Student: How can a small binder hold a site that mixes exposed strand backbone, hydrophobic patches and charged side chains? The target is the ligase-associated DNA damage response endonuclease PdeM from Bacteroidota.

Target: MQLEFKGQVLTLLPERAVYKQDERLLIIADVHLGKASHFRKHGISMPASSQYGDYEKLKELIEKVHPHKVYFLGDLFHSSYNNDWHAFASLIECCEDIEFTLIKGNHDIIDYKHFDGLKIHVVDRYIEDEFFIYSHEPLKKVPEGKLNMAGHIHPGISLHGLGKQSVKLPIFHLQNGNQMTLPAFGVLTGLYMMRKNEHTQVFMVLPSEVRELKK

Starting minibinder: MLEPLKKALEVIEAGKKGQGEWGDPSYYKLIAEAADEASEEDWAEFNKISEILTGEYIKTLEEVVDKILKENQ

Predicted complex (target, then binder):
């Protein structure tokens, strides 16, 4: 699914990420690394098509897209320290041509010293360029002429059919054409249900595609 | 098979019927409950079944969404 903002193309990925092809920039919110450690501690194989393999999903997405830069919009790790830290460090070291940046969120409780030996930039609050502002939380006010890309909310939508069918999906949520909240990338504890109105665009995350909800 | 693993398969089955959340966190909670108690045999059986059921759910989910959107036009 592709969108434009001021001539800049955004690709919304079914992997719950945004890719900017012209810059080769991959943007990911709320990875929450750490949830897969239970399976590895017991020597258990993760299901190959698992929707909850945080590290494996991240690794596969990076290998598939082959970005030049990656921005993490906060909440990179689930806990203060976990076994996934070493796996993540190994991934960073194998990707010498990729520039990694963490835009720190309030729930990123890993001490900065864990990053000292890694090629990862850590930024407080936000990154701003000509057309975009990247933050963990949605900004209270988006500057004119900018699109804010944020996470934190874990946006979802509920679809109700005839009979008993009721499906909840992660979404990309675009408010007033200038504030996009990304779906959480990692394993979710739940979705915050959003509503579609005349001021919002909703892009539903499906297994193989991202699709705009027109009505 | 250990009870939390059976319940985890039921989460996938509900999703196949169009009754669920894509990325349902209760699946993770059930897996975590089983992590220290399930035998290697239980995990091997679970992993085989869940891979098949998840593949079926993924295919069905997009079809169910298409149906709901048509019904709501």
């Amino acid at each position: 699914m592709q969108l434009e903002f001021k001539g800049q193309v955004l690709t919304l990925l079914p992997e719950r990420a945004v890719y900017k092809q012209d810059e080769r920039l991959l943007i990911i919110a709320d990875v929450h690394l750490g949830k897969a450690s239970h399976f590895r501690k017991h020597g258990i194989s993760m299901p190959a098509s698992s929707q909850y393999g945080d590290y494996e999903k991240l690794k596969e997405l990076i290998e598939k897209v082959h970005p030049h830069k990656v921005y993490f919009l906060g909440d990179l790790f689930h806990s203060s320290y976990n076994n996934d830290w070493h796996a993540f460090a190994s991934l960073i070291e194998c990707c010498e041509d990729i520039e990694f940046t963490l835009i720190k969120g309030n729930h990123d409780i890993i001490d900065y010293k864990h990053f000292d030996g890694l090629k990862i930039h850590v930024v407080d609050r936000y990154i701003e360029d000509e057309f975009f502002i990247y933050s963990h939380e949605p900004l209270k006010k988006v500057p004119e002429g900018k699109l804010n890309m944020a996470g934190h909310i874990h946006p979802g939508i509920s679809l109700h059919g005839l009979g008993k069918q009721s499906v909840k999906l992660p979404i990309f949520h675009l408010q007033n054409g200038n504030q996009m909240t990304l779906p959480a990338f990692g394993v979710l504890t739940g979705l915050y249900m959003m509503r579609k109105n005349e001021h919002t665009q909703v892009f539903m995350v499906l297994p193989s595609e991202v699709r705009e909800l027109k009505k | 098979m250990l009870e939390p693993l059976k319940k985890a398969l039921e989460v996938i089955e509900a999703g196949k019927k169009g009754q669920g959340e894509w990325g349902d966190p209760s699946y993770y909670k059930l897996i975590a409950e089983a992590a220290d108690e399930a035998s290697e045999e239980d995990w091997a059986e679970f992993n085989k079944i869940s891979e098949i059921l998840t593949g079926e759910y993924i295919k069905t989910l997009e079809e169910v969404v298409d149906k709901i959107l048509k019904e709501n036009q």

Tutor: It must cover nonpolar surface while replacing the hydrogen bonds that polar groups make with water. All structures and outcomes here are computed, with nothing measured. Each trial alters the template, the best binder so far.

Student: What about the substitutions N47S and E71D?

Tutor: Binder N47 and E71 hydrogen-bond to the backbone of target S45 and L162, respectively. The pair ranks worse. Both bonds disappear, though D71 still rests against L162, so the shorter side chains probably lack reach.

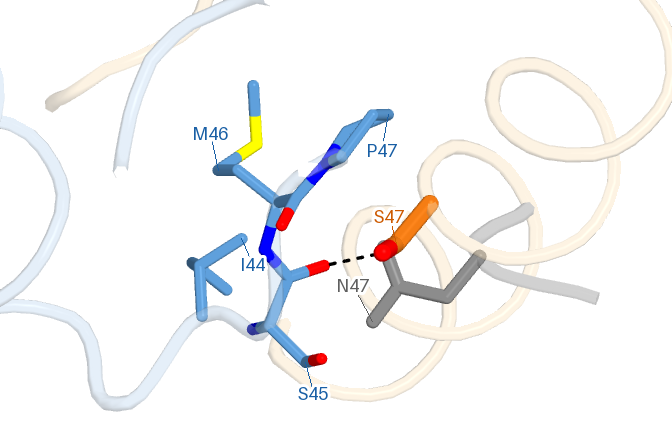
N47S, with the old side chain gray, the new one orange, and target I44, S45, M46 and P47 blue. Each close-up shows one of several predicted models, with close polar atoms joined by dashes; some don't hold up in repeat predictions, and the text doesn't count them.

Student: And Y28L with E62S?

Tutor: Y28 lies against target F39, Y52 and V187; E62 contacts target L206 and P207 and hydrogen-bonds to S208. This comes out behind in the prediction. L28 keeps those partners and adds target L188, but S62 loses the S208 bonds, a plausible cost.

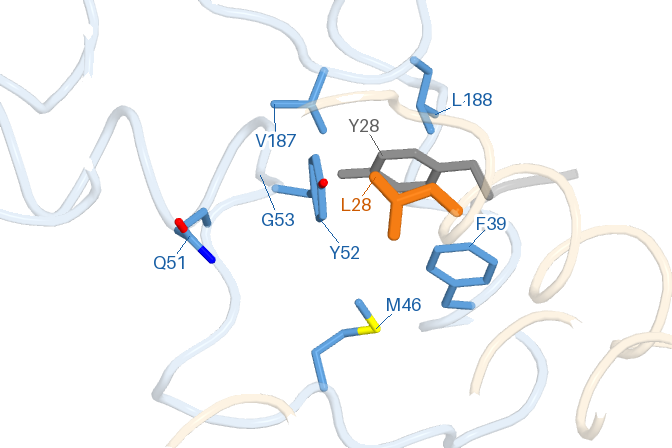
Y28L beside target F39, Y52, V187 and L188.

Student: What happens with E21N, I58A, E62N and V64A?

Tutor: E21 touches target K168 and L191, I58 and E62 meet target P207, and V64 grazes target Q165 and V167. The variant ranks far worse. No reliable pose emerges, so contacts cannot explain why.

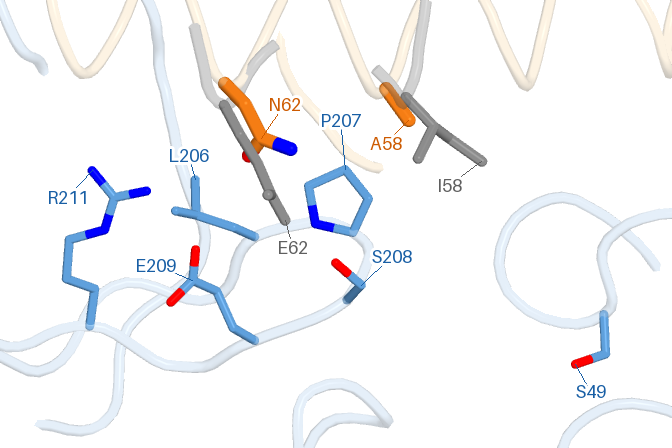
E62N and I58A near target L206, P207 and S208.

Student: How about A32L and W43N?

Tutor: A32 has no steady contact, and W43 leans on target I44. Together the substitutions are predicted to stabilize the complex, and both enter the template. The pose shifts: L32 reaches target F39 and L188, while N43 keeps I44 and bonds to the backbone of target G43. Either gain could matter.

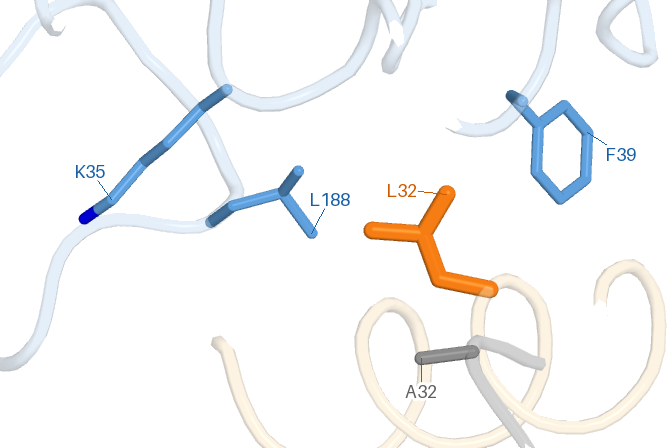
A32L near target F39 and L188, with the old binder laid onto the new pose.

Student: What do Q19E, L32D, F46L and D66N do?

Tutor: Q19 grazes target Q165, L32 covers target F39 and L188, F46 has no steady partner, and D66 forms a salt bridge with target R211. The set ranks better and becomes the template. D32 hydrogen-bonds to the backbone and side chain of target S37 while still touching L188, and N66 hydrogen-bonds to R211. Satisfying S37 may help, but no substitution is isolated.

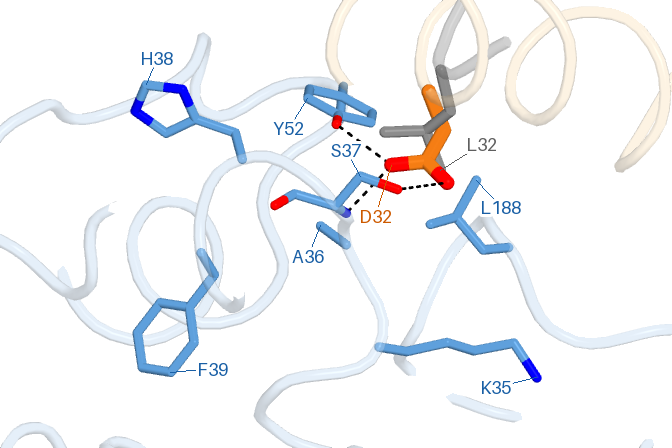
L32D beside target S37, F39 and L188.

Student: And L69K alone?

Tutor: L69 sits against target M204. Lysine is predicted to be deleterious. The pose shifts and K69 lies near target R211, apparently trading hydrophobic contact for repulsion between positive charges.

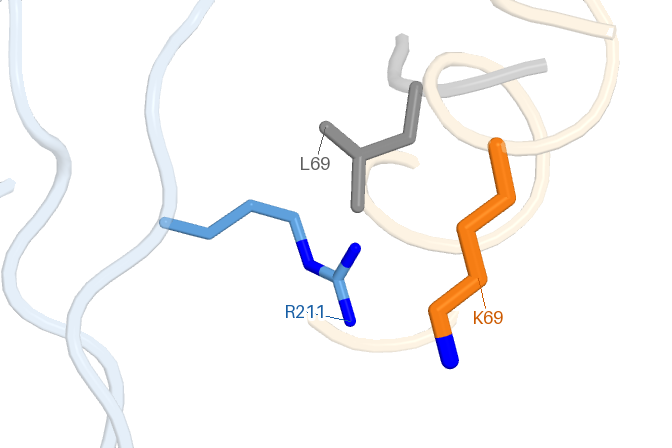
L69K near target R211, with the old binder laid onto the new pose.

Student: What of A35L with E71Y?

Tutor: The backbone of A35 bonds to target K41, and the side chain of E71 to the backbone of target L162. This pair ranks worse. L35 contacts target H38 and Y52, and Y71 target G161 and L162, but the added bulk seemingly cannot repay the two lost hydrogen bonds.

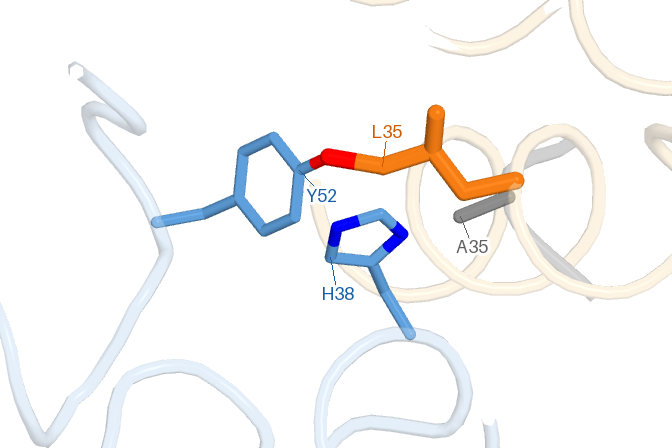
A35L beside target H38 and Y52.

Student: How does G18T fare?

Tutor: G18, in a binder loop, only brushes target Q165. Threonine comes out far behind in the prediction, with no dependable pose. Contacts don't explain this; perhaps the loop needs backbone angles that glycine adopts most easily.

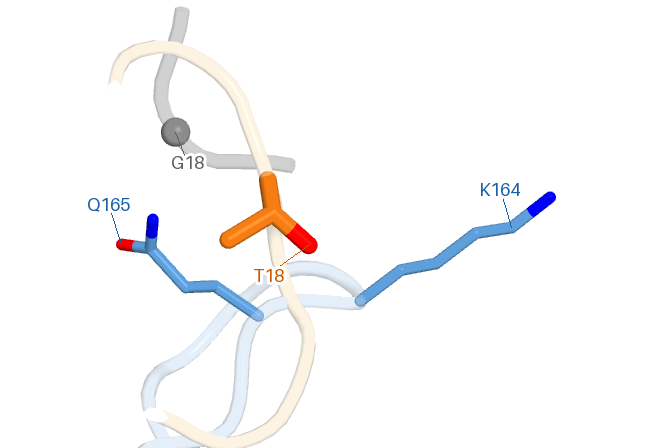
G18T near target K164 and Q165, with the variant laid onto the earlier design's pose.

Student: Suppose G23V, D24I, D32W and I68N come together?

Tutor: G23 skims target V167 and K168. D24 pairs with target R16 and bonds backbone to backbone with K168, D32 holds target S37, and I68 covers target L159 and G161. The combination is predicted to destabilize the complex greatly. In a shifted pose, I24 loses both interactions and W32 exchanges S37 for target H38 and F39. Those polar losses may outweigh a new bond from N68 to target H160.

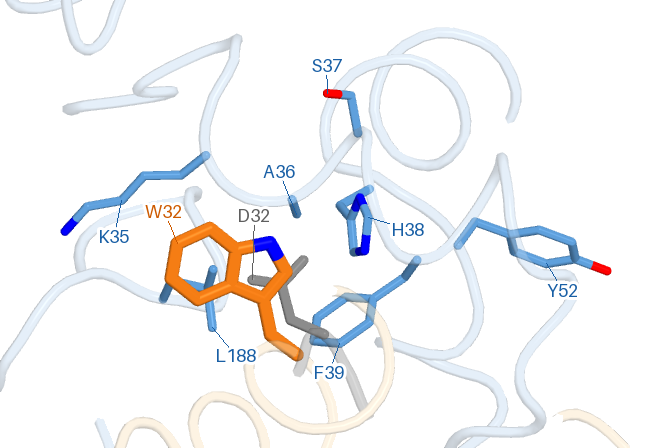
D32W among target S37, H38, F39 and L188.

Student: What about I58L?

Tutor: I58, on the binder's third helix, touches target P207. Leucine is predicted to be beneficial and joins the template. It touches the same proline, so contacts reveal little. Moving the branch away from the backbone may improve the fit or favor the helix.

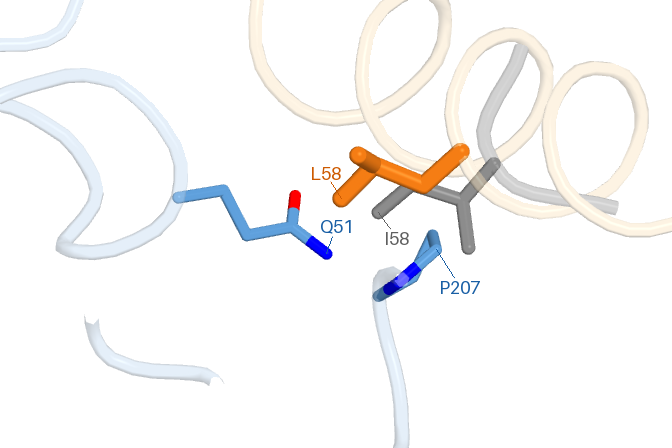
I58L beside target Q51 and P207.

Student: And A35K with E62D?

Tutor: A35 meets target H38 and K41; E62 touches target P207 and bonds to S208. The result comes out behind in the prediction. K35 makes only glancing contacts, and D62 keeps P207 without the S208 bond. Either loss could be responsible.

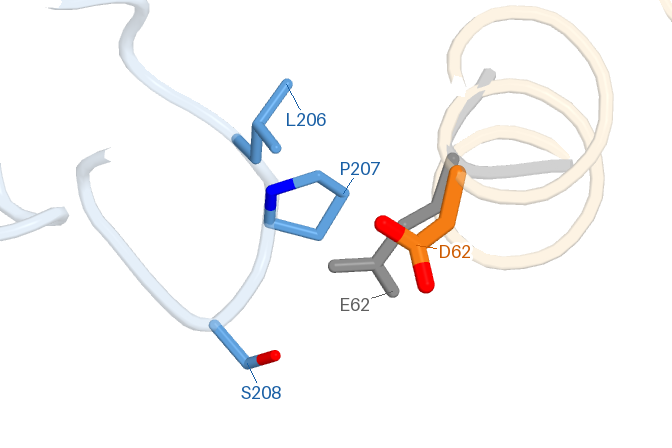
E62D near target L206, P207 and S208.

Student: What does E21D do?

Tutor: E21 lies along target K168 and forms a salt bridge with it. Aspartate ranks worse. It keeps the bridge and adds a bond to target S166, but loses the packing, suggesting that glutamate's extra methylene matters beyond charge.

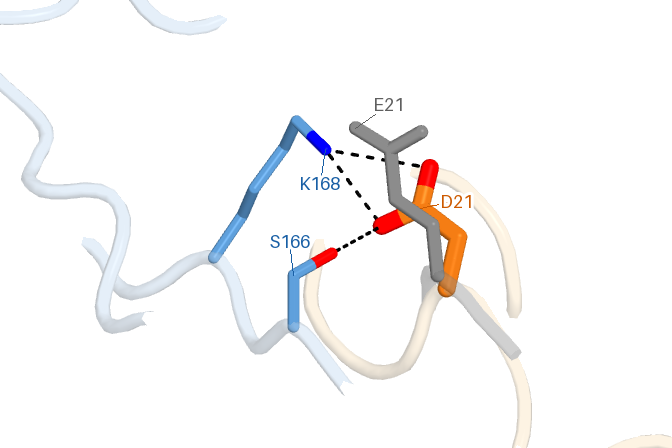
E21D beside target S166 and K168.

Student: And P25L?

Tutor: P25, in the binder's second helix, rests on target T189 and L191. The substitution is predicted to destabilize the complex. L25 touches target L188 instead, and binder backbone bonds to target K168 and K41 vanish. Proline's rigidity may position the surrounding chain.

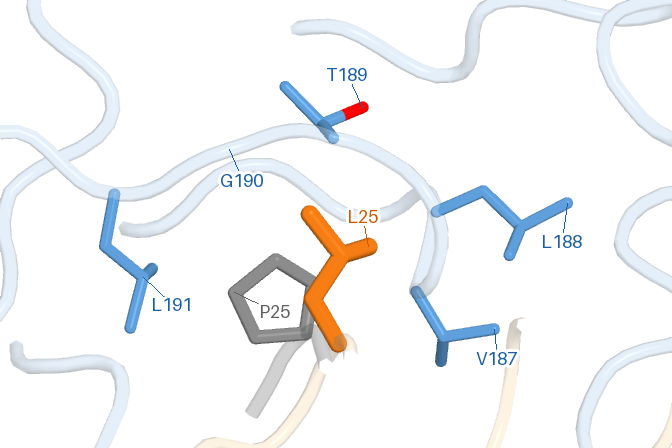
P25L near target L188, T189 and L191.

Student: How about A14L, D32G, E51L and E62Q?

Tutor: A14 grazes target Q165, E51 touches target S49, and D32 and E62 bond to target S37 and S208, respectively. The set is predicted to be strongly deleterious. L14 has no steady partner, L51 moves to target P47, and the S37 and S208 bonds are gone, which probably contributes.

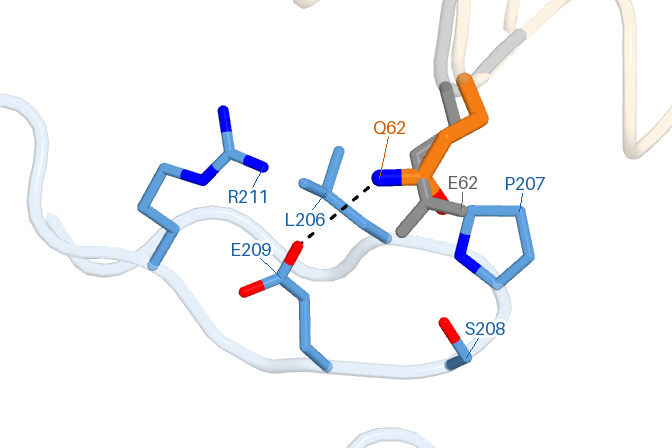
E62Q beside target P207, S208 and E209.

Student: What follows from G55Y and L58V?

Tutor: G55 brushes target Q51, and L58 meets target P207. This variant ranks worse. Y55 finds no lasting contact, V58 keeps P207, and binder N47 loses its bond to target P47. Valine, like isoleucine, branches near the backbone and may suit the helix less, though tyrosine could also be responsible.

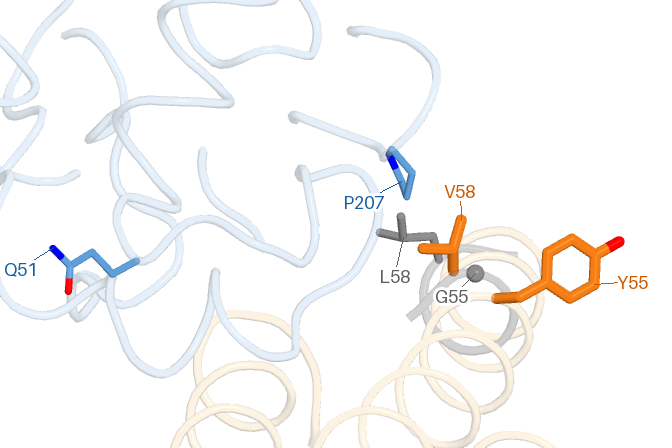
L58V and G55Y near target Q51 and P207.

Student: And D24K, E37K, E62D and V64D?

Tutor: D24 pairs with target R16, E37 skims target K41, E62 bonds to target S208, and V64 touches target Q165. This comes out far behind in the prediction. Without a trustworthy pose, repulsion between K24 and R16 is only a guess.

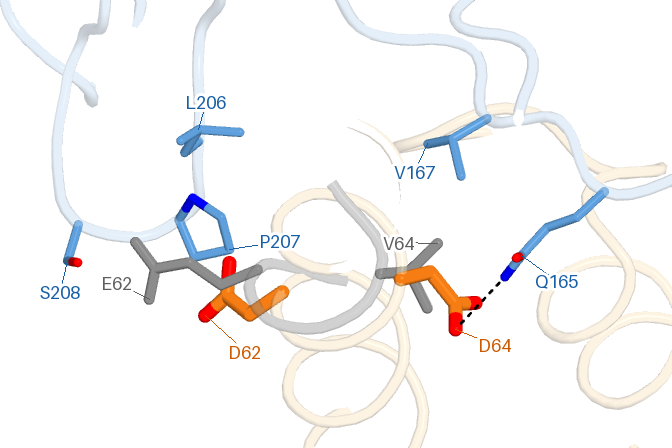
E62D and V64D with target Q165, V167, P207 and S208.

Student: Which design is best overall?

Tutor: The template carrying Q19E, A32D, W43N, F46L, I58L and D66N. It ranks far better than the start, and its interface is confidently predicted.

Its sequence: MLEPLKKALEVIEAGKKGEGEWGDPSYYKLIDEAADEASEEDNAELNKISEILTGEYLKTLEEVVNKILKENQ

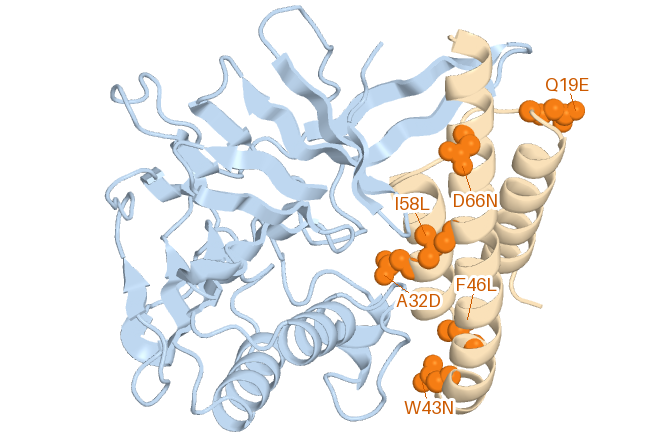
The final complex, with the target pale blue, the binder pale orange, and side chains that differ from the start as orange spheres.

Student: So what does this target want from a binder?

Tutor: The predictions favor a loop whose backbone, at G20, W22 and D24, pairs with the target strand at S166 and K168. That loop does best with glycine at 18, glutamate at 21 against target K168, and proline following at 25. Binder D24 also offers a negative charge to target R16.

They favor hydrophobic side chains over the nonpolar patches: binder Y28 on target Y52 and V187, L58 and L61 on target P207, V65 on target L169 and L206, I68 on target L159, and L69 on target M204. Of these, only positions 58 and 69 have support from single substitutions.

Around those patches, they favor polar groups of suitable reach: binder D32 for target S37, N43 for target H42, N47 for target P47 and Y52, E62 for target S208, N66 for target R211, and E71 for the backbone of target L162. That evidence comes from combined substitutions, as does the case for keeping position 35 small.

The predictions argue against shortening these polar side chains, trading their hydrogen bonds for bulk, or placing a positive charge beside target R211.